# Designing a minibinder against homocitrate synthase

The target was the pyruvate carboxyltransferase domain of homocitrate synthase from Pyrococcus horikoshii.

Target sequence: MILDSTLREGEQTPGVNYSPEQRLRIALALDEIGVDFIEVGHPAVSKDVFIGIKLIASQDLNANLLAHSRALLEDIDYVIQADVEWVGIFFCLSNACLRKRFRMSLSQALERISKAIEYAKDHGLKVRFTPEDTTRTEWENLRRAIELAKELKVDRISVADTTGGTHPLRFYTLVKKVVNFGIPVNVHCHNDLGLALANAIMGIEGGATVVDATVNGLGERAGIVDLAQIVTVLYYHYGVKKYRLDKLY

Starting binder: SREEIRRLMETFQRMLRRLRRVLAEVEASDDDDEEEREEIIMYLESAIDSVQYLLAVLEAELQ

In silico complex, binder last:
């Protein structure tokens, strides 16, 4: 399966800011291609983003709609108000993040994550949990967070190579370890060293069932997996023929 | 593990052969749109490059 994040990861590209109408047009085009998930944006960021997301949610699209959210009840409230079914809750759990950025213990971070996930589930949302900067997060911290996510019946986990620098064998090993918890897995691979597609392939072989991509690989820094590239690999090697290659242009 | 690495190498060798076969077929075939055909070729070549890189990584690990 494919999650397209053009409307979220792509908007994190400097100089990219979609009007509500542009956001809607992009979502309609992505749905026509047949992507399985559309990450529609981060509704708490601005009024224009929220309005665009709500416009998309009012359409009768085939793709699953997912909104980005911090582990904050306020952010989740915006997702609920936008009528989006899936929330992607992210939090950075590395010791560096906990000490320097958040100034909290792992236990405090897990409690905040637990409250956010429980709140989302109590309001009928499906939850994707993302340990931000997964490839640089200590395994003990990841293990505890994923065990908590499993206990709370999180619907998907995202494994992120946020810096784009992870060696493919190391990425494969990490994905396998996460998959072994029994929760369906996304991979989100940045292309800073030109490794996004290779790491996505290794993620699939490690048991991930969704690859995150954007149109032309749009995203922060060097971007992520190019949508057309991953559709091509899925079509010709994995025999997945559901995506409209001719609509990618 | 070494067994897992060998299994991945076999998978990627099959993937590489398949992608090269498909590339040759696309290059030789009549298609609906010449510009679309050229883009498909570009994406196939990029995929081949990525699989070749993965094979090199796996080969290095077995040594």
């Amino acid at each position: 399966m494919i999650l397209d994040s053009t409307l979220r990861e792509g908007e994190q590209t400097p100089g990219v800011n979609y009007s509500p109408e542009q956001r809607l047009r992009i979502a309609l085009a992505l749905d026509e291609i047949g992507v399985d998930f559309i990450e529609v944006g981060h509704p708490a960021v601005s009024k224009d983003v929220f309005i665009g997301i709500k416009l998309i949610a009012s359409q009768d699209l085939n793709a699953n709609l997912l909104a980005h959210s911090r582990a904050l009840l306020e952010d989740i409230d915006y997702v609920i108000q936008a009528d989006v079914e899936w929330v992607g809750i992210f939090f950075c759990l590395s010791n560096a993040c906990l000490r320097k950025r958040f100034r909290m213990s792992l236990s405090q971070a897990l409690e905040r994550i637990s409250k956010a996930i429980e709140y989302a589930k109590d309001h009928g949302l499906k939850v994707r949990f993302t340990p931000e900067d997964t490839t640089r997060t200590e395994w003990e911290n990841l293990r505890r967070a994923i065990e908590l996510a499993k206990e709370l019946k999180v619907d998907r986990i995202s494994v992120a190579d946020t810096t784009g620098g992870t060696h493919p064998l190391r990425f494969y090993t990490l994905v396998k370890k996460v998959v072994n918890f029994g929760i369906p897995v996304n991979v989100h691979c940045h292309n800073d060293l030109g490794l996004a597609l290779a790491n996505a392939i290794m993620g699939i072989e490690g048991g991930a069932t969704v690859v995150d991509a954007t149109v032309n690989g749009l995203g922060e820094r060097a971007g992520i997996v190019d949508l057309a590239q991953i559709v091509t690999v899925l079509y010709y090697h994995y025999g997945v023929k559901k995506y409209r290659l001719d609509k990618l242009y | 593990s070494r067994e897992e690495i060998r299994r991945l190498m076999e998978t990627f060798q099959r993937m590489l052969r398949r992608l090269r076969r498909v590339l040759a077929e696309v290059e030789a075939s009549d298609d609906d749109d010449e510009e679309e055909r050229e883009e498909i070729i570009m994406y196939l070549e990029s995929a081949i490059d990525s699989v070749q890189y993965l094979l090199a990584v796996l080969e290095a690990e077995l040594q």

All structures and binding outcomes below were computed, and none was measured in an experiment.

## Trial 1: Arg7Tyr, Val26Tyr

Arg7Tyr and Val26Tyr, both in binder helix 1, left predicted binding about the same. Position 7 exchanged a hydrogen bond to target Tyr172 for a faint contact with target Glu205, while position 26, previously without a stable partner, gained a hydrogen bond to target Tyr236. Loss and gain may have cancelled, and the starting design stayed.

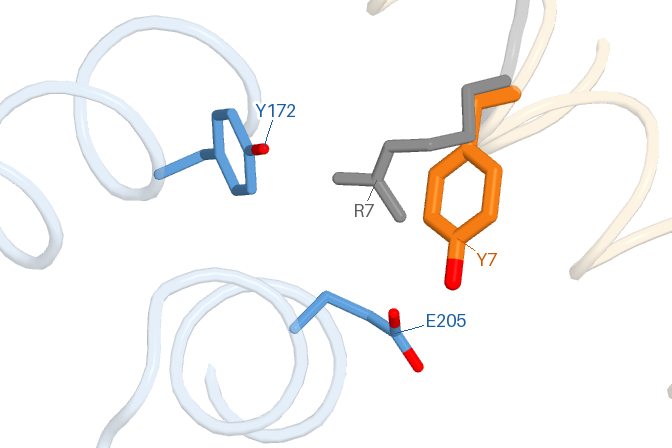
Arg7Tyr, with the old side chain in gray, the new one in orange, and target Tyr172 and Glu205 in blue. Here and below, any dashes link polar atoms that lie close in one sampled model; a bond that most other predictions lack is treated as absent in the text.

## Trial 2: Met15Ile, Glu39Phe, Tyr43Asp

Met15Ile in helix 1, with Glu39Phe and Tyr43Asp in helix 2, gave a poorer predicted binder and was dropped. Met15 had rested against target His237 and Tyr238, Glu39 against target Tyr249, and Tyr43 across target Ala228, Gln229, Thr232 and Tyr249. The variant could not be placed reliably, leaving no new contacts to explain the decline.

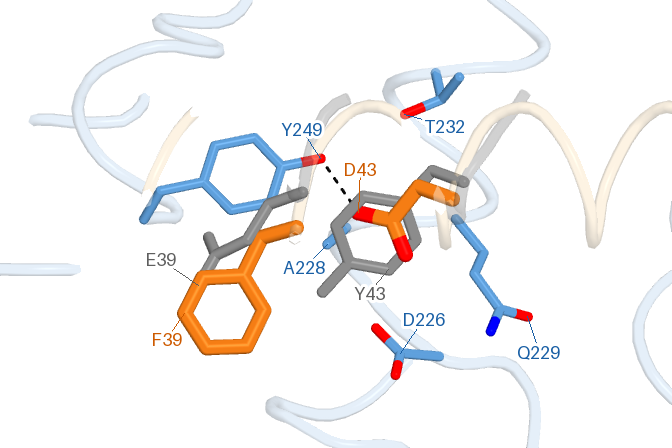
Tyr43Asp and Glu39Phe near target Asp226, Gln229, Thr232 and Tyr249.

## Trial 3: Thr11Asn, Leu58Val

Thr11Asn in helix 1 and Leu58Val in helix 2 were predicted to improve binding greatly, and both were kept. Thr11 had only grazed target Glu205 and His237, whereas Asn11 hydrogen-bonded to that glutamate, pairing an amide donor with a carboxylate. The shorter Val58 largely withdrew from target Leu169. The new bond was a plausible cause, but neither mutation was tested alone.

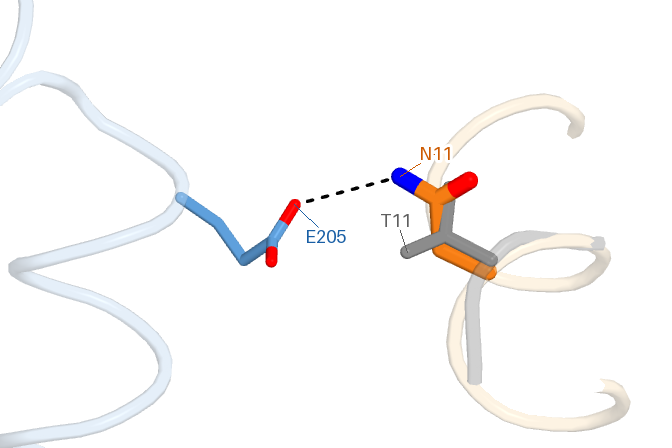
Thr11Asn beside target Glu205.

## Trial 4: Tyr53Trp, Val58Ile

With Tyr53Trp and Val58Ile in helix 2, the design ranked far lower and was discarded. Tyr53 had lain against target Pro168 and Leu195, with Val58 brushing target Leu169. The larger replacements may have fitted poorly, although the modelled complex was too uncertain to show this.

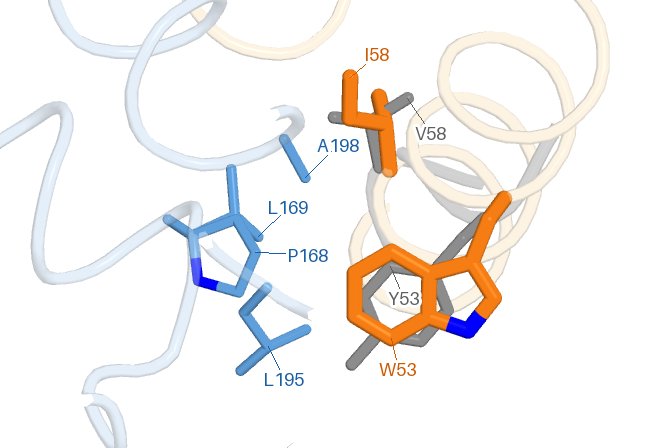
Tyr53Trp and Val58Ile with target Pro168, Leu169, Leu195 and Ala198.

## Trial 5: Val22Ser

Val22Ser in helix 1 made the design slightly more likely to bind, by the model, and was carried forward. Serine touched target Tyr236, as valine had. Elsewhere, binder Val26 settled against the same ring, and binder Tyr43 gained a hydrogen bond to target Asp226. The smaller side chain perhaps allowed a subtle repositioning.

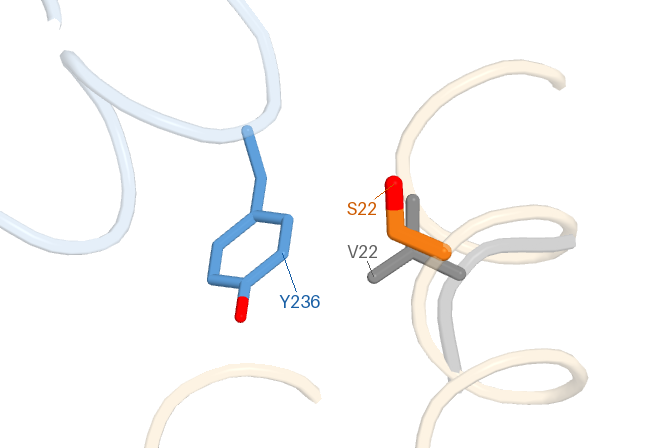
Val22Ser next to target Tyr236.

## Trial 6: Val26Ile, Tyr43Lys

Val26Ile in helix 1 and Tyr43Lys in helix 2 were predicted to impair binding and were not kept. Ile26 lost most of valine's contact with target Tyr236. Lys43 replaced tyrosine's hydrogen bond to target Asp226 with a salt bridge, but no longer reached target Ala228 or Tyr249. The charge pair apparently did not make up for the losses at the two positions.

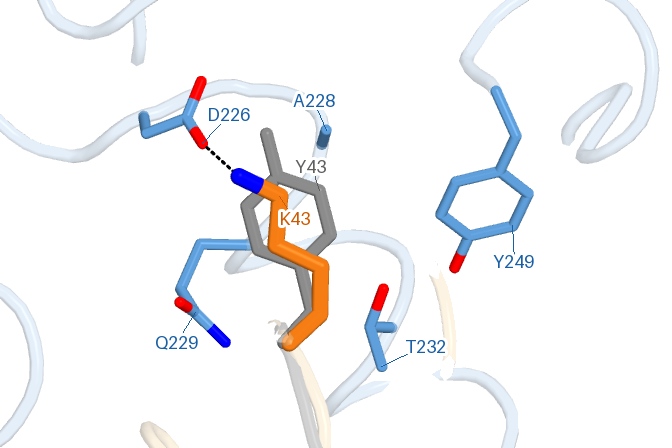
Tyr43Lys among target Asp226, Ala228, Gln229, Thr232 and Tyr249.

## Trial 7: Ile40Arg

Ile40Arg in helix 2 ranked lower than the best design so far and was set aside. Isoleucine had contacted target Tyr236 and Tyr249, while arginine retained only the latter. Binder Glu4 also lost its hydrogen bond to target Tyr172 and its packing against target Tyr172 and Lys176, suggesting a disturbance that reached across the interface.

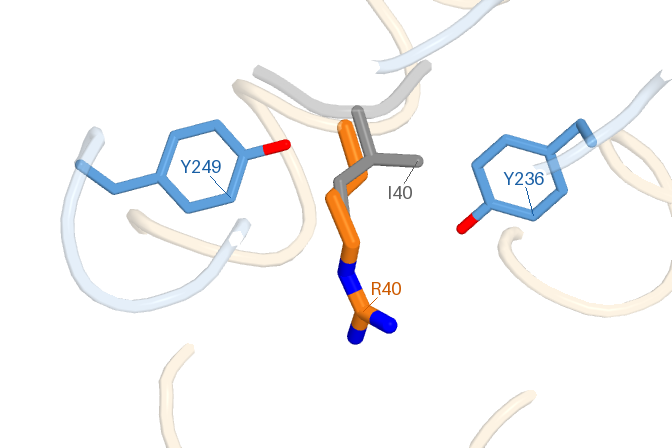
Ile40Arg with target Tyr236 and Tyr249.

## Trial 8: Asn11Arg, Ile40Arg

Combining Asn11Arg in helix 1 with Ile40Arg produced a better predicted binder, which became the best design so far. Arg11 lay against target Glu205 and formed a salt bridge in place of asparagine's hydrogen bond. Arg40 still touched target Tyr249 and now hydrogen-bonded to target Tyr236. Since Ile40Arg alone had ranked lower, Asn11Arg evidently made the difference in this background.

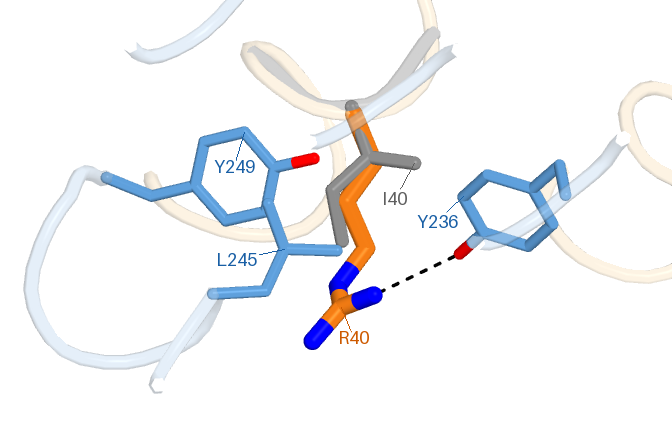
Ile40Arg near target Tyr236, Leu245 and Tyr249.

## Trial 9: Glu10Ala, Arg11Ser, Glu39Met

Glu10Ala and Arg11Ser in helix 1, plus Glu39Met in helix 2, made binding far less likely, by the model, and were rejected. Position 10 had no lasting contact in either form, and Met39 kept glutamate's contact with target Tyr249. Ser11 reduced the salt bridge with target Glu205 to a hydrogen bond, and binder Tyr43 lost its bond to target Asp226. Each mutation removed a charge, and none could be blamed individually.

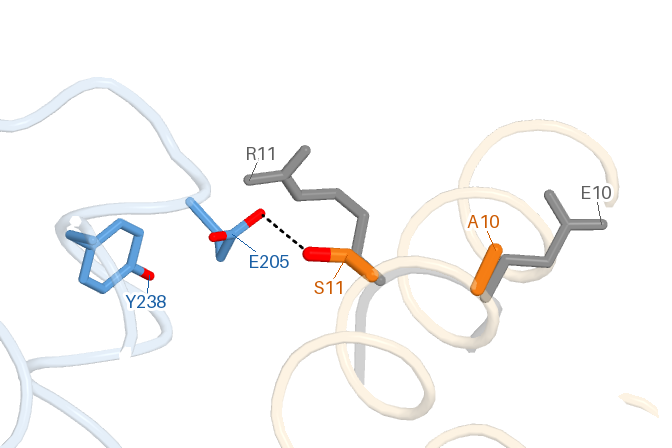
Arg11Ser and Glu10Ala with target Glu205 and Tyr238.

## Trial 10: Tyr43Asn, Ser46Ala

Tyr43Asn and Ser46Ala in helix 2 hardly moved the ranking and were not adopted. Of tyrosine's broad footprint, Asn43 retained only target Ala228 and Thr232. Ala46 still touched target Gln229 but lacked serine's hydrogen bond. Neither the ring nor that bond appeared essential.

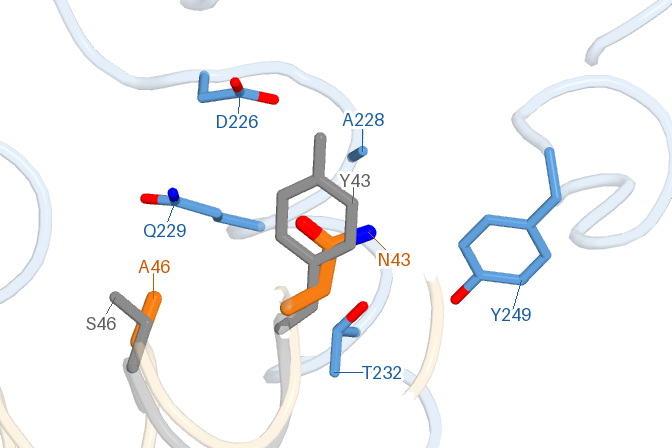
Tyr43Asn and Ser46Ala near target Ala228, Gln229 and Thr232.

## Trial 11: Glu4Ile, Ser50Ile, Glu61Val

Glu4Ile in helix 1, with Ser50Ile and Glu61Val in helix 2, yielded a far poorer predicted binder and was dropped. Ile4 stayed against target Tyr172, but a hydrocarbon could preserve neither the hydrogen bond to it nor the salt bridge to target Lys176. Ile50 touched target Ala198 as well as Leu197, while Val61 mostly lost target Leu169. The missing polar pairs offered a likely, though unisolated, explanation.

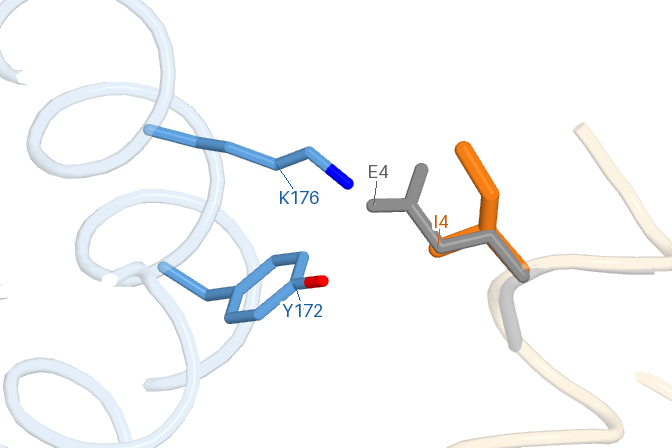
Glu4Ile beside target Tyr172 and Lys176.

## Trial 12: Glu39Phe, Tyr43Asn

Glu39Phe and Tyr43Asn in helix 2 ranked about level with the best design so far, which stood. Phe39 kept the contact with target Tyr249 and extended to target Ala228 and Leu248, while Asn43 again covered less than tyrosine. The added aromatic packing brought no net predicted benefit.

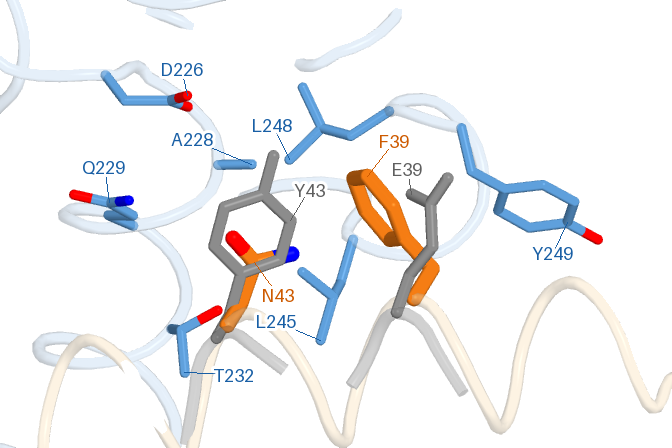
Tyr43Asn and Glu39Phe with target Ala228, Thr232, Leu248 and Tyr249.

## Trial 13: Arg18Asp, Leu19Phe, Glu35Gly

Arg18Asp and Leu19Phe in helix 1, with Glu35Gly in helix 2, ranked slightly higher, and all were kept. Asp18 hydrogen-bonded to target His237, which arginine had simply leaned against. Leu19 had skimmed target Tyr236 and His237, whereas the larger Phe19 engaged both, along with target Val233. Position 35 made no consistent contact before or after. The bond and the ring may both have helped, tempered by losses elsewhere, including binder Tyr43's bond to target Asp226.

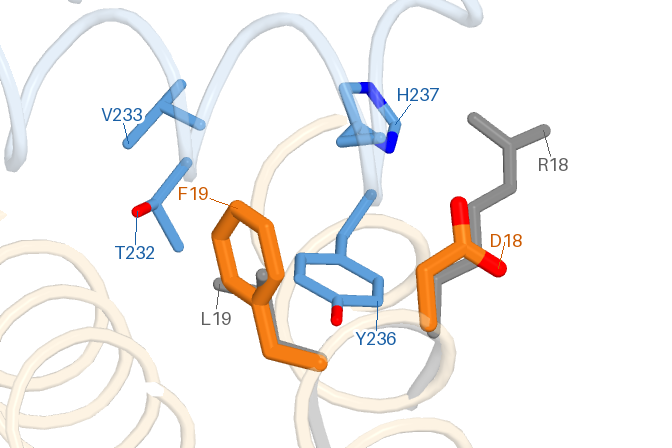
Leu19Phe and Arg18Asp near target Val233, Tyr236 and His237.

## Trial 14: Arg11Ser, Ser50Ala

Arg11Ser in helix 1 and Ser50Ala in helix 2 left predicted binding essentially unchanged and were not retained. Ser11 again replaced the salt bridge to target Glu205 with a hydrogen bond, and Ala50 kept target Leu197 but lost target Ala198. Losing that salt bridge was therefore probably not the whole explanation for trial 9.

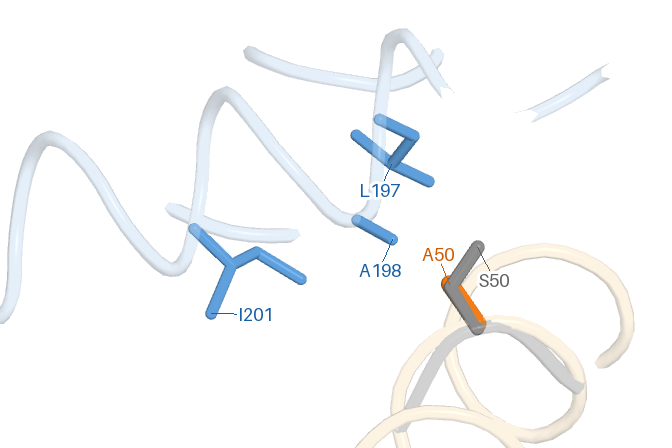
Ser50Ala with target Leu197, Ala198 and Ile201.

## The final design and what the predictions favor

The overall best design came from trial 13 and ranked far higher than the start, with a confidently predicted interface. It carried Thr11Arg, Arg18Asp, Leu19Phe, Val22Ser, Glu35Gly, Ile40Arg and Leu58Val.

Final binder: SREEIRRLMERFQRMLRDFRRSLAEVEASDDDDEGEREERIMYLESAIDSVQYLLAVVEAELQ

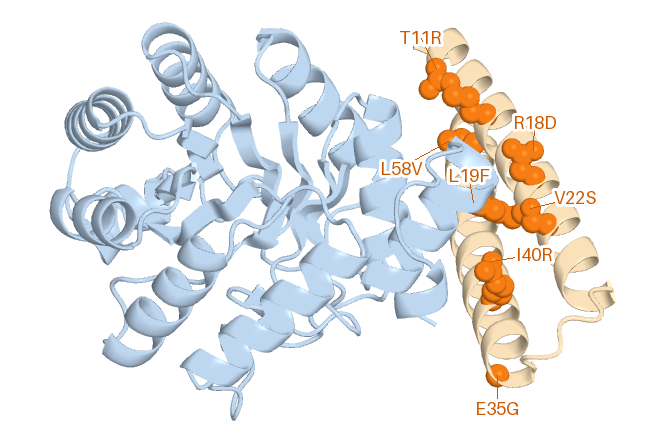
The final complex, with the target in pale blue, the binder in pale orange and side chains changed from the start as orange spheres.

The predictions favored a largely nonpolar core, with binder Phe12, Met15, Tyr53, Leu54 and Val57 covering target Pro168, Leu169, Leu195, Ala198, Ile201 and Met202. Polar partners flanked it: binder Glu4 for target Tyr172 and Lys176, and a hydrogen-bond donor at position 11 for target Glu205. Arginine served well there, although serine was tolerated in one combination.

Around target Tyr236 and His237, the predictions slightly favored a small serine at binder position 22 and the combination containing Asp18 and an aromatic Phe19. Binder Tyr43 spanned the surface near target Thr232, but neutral asparagine was tolerated alongside other mutations.

They disfavored Arg40 without Arg11 in the binder, as well as combinations that put a charge at position 43, stripped the charges from positions 10, 11 and 39, enlarged positions 53 and 58, or made positions 4, 50 and 61 hydrophobic.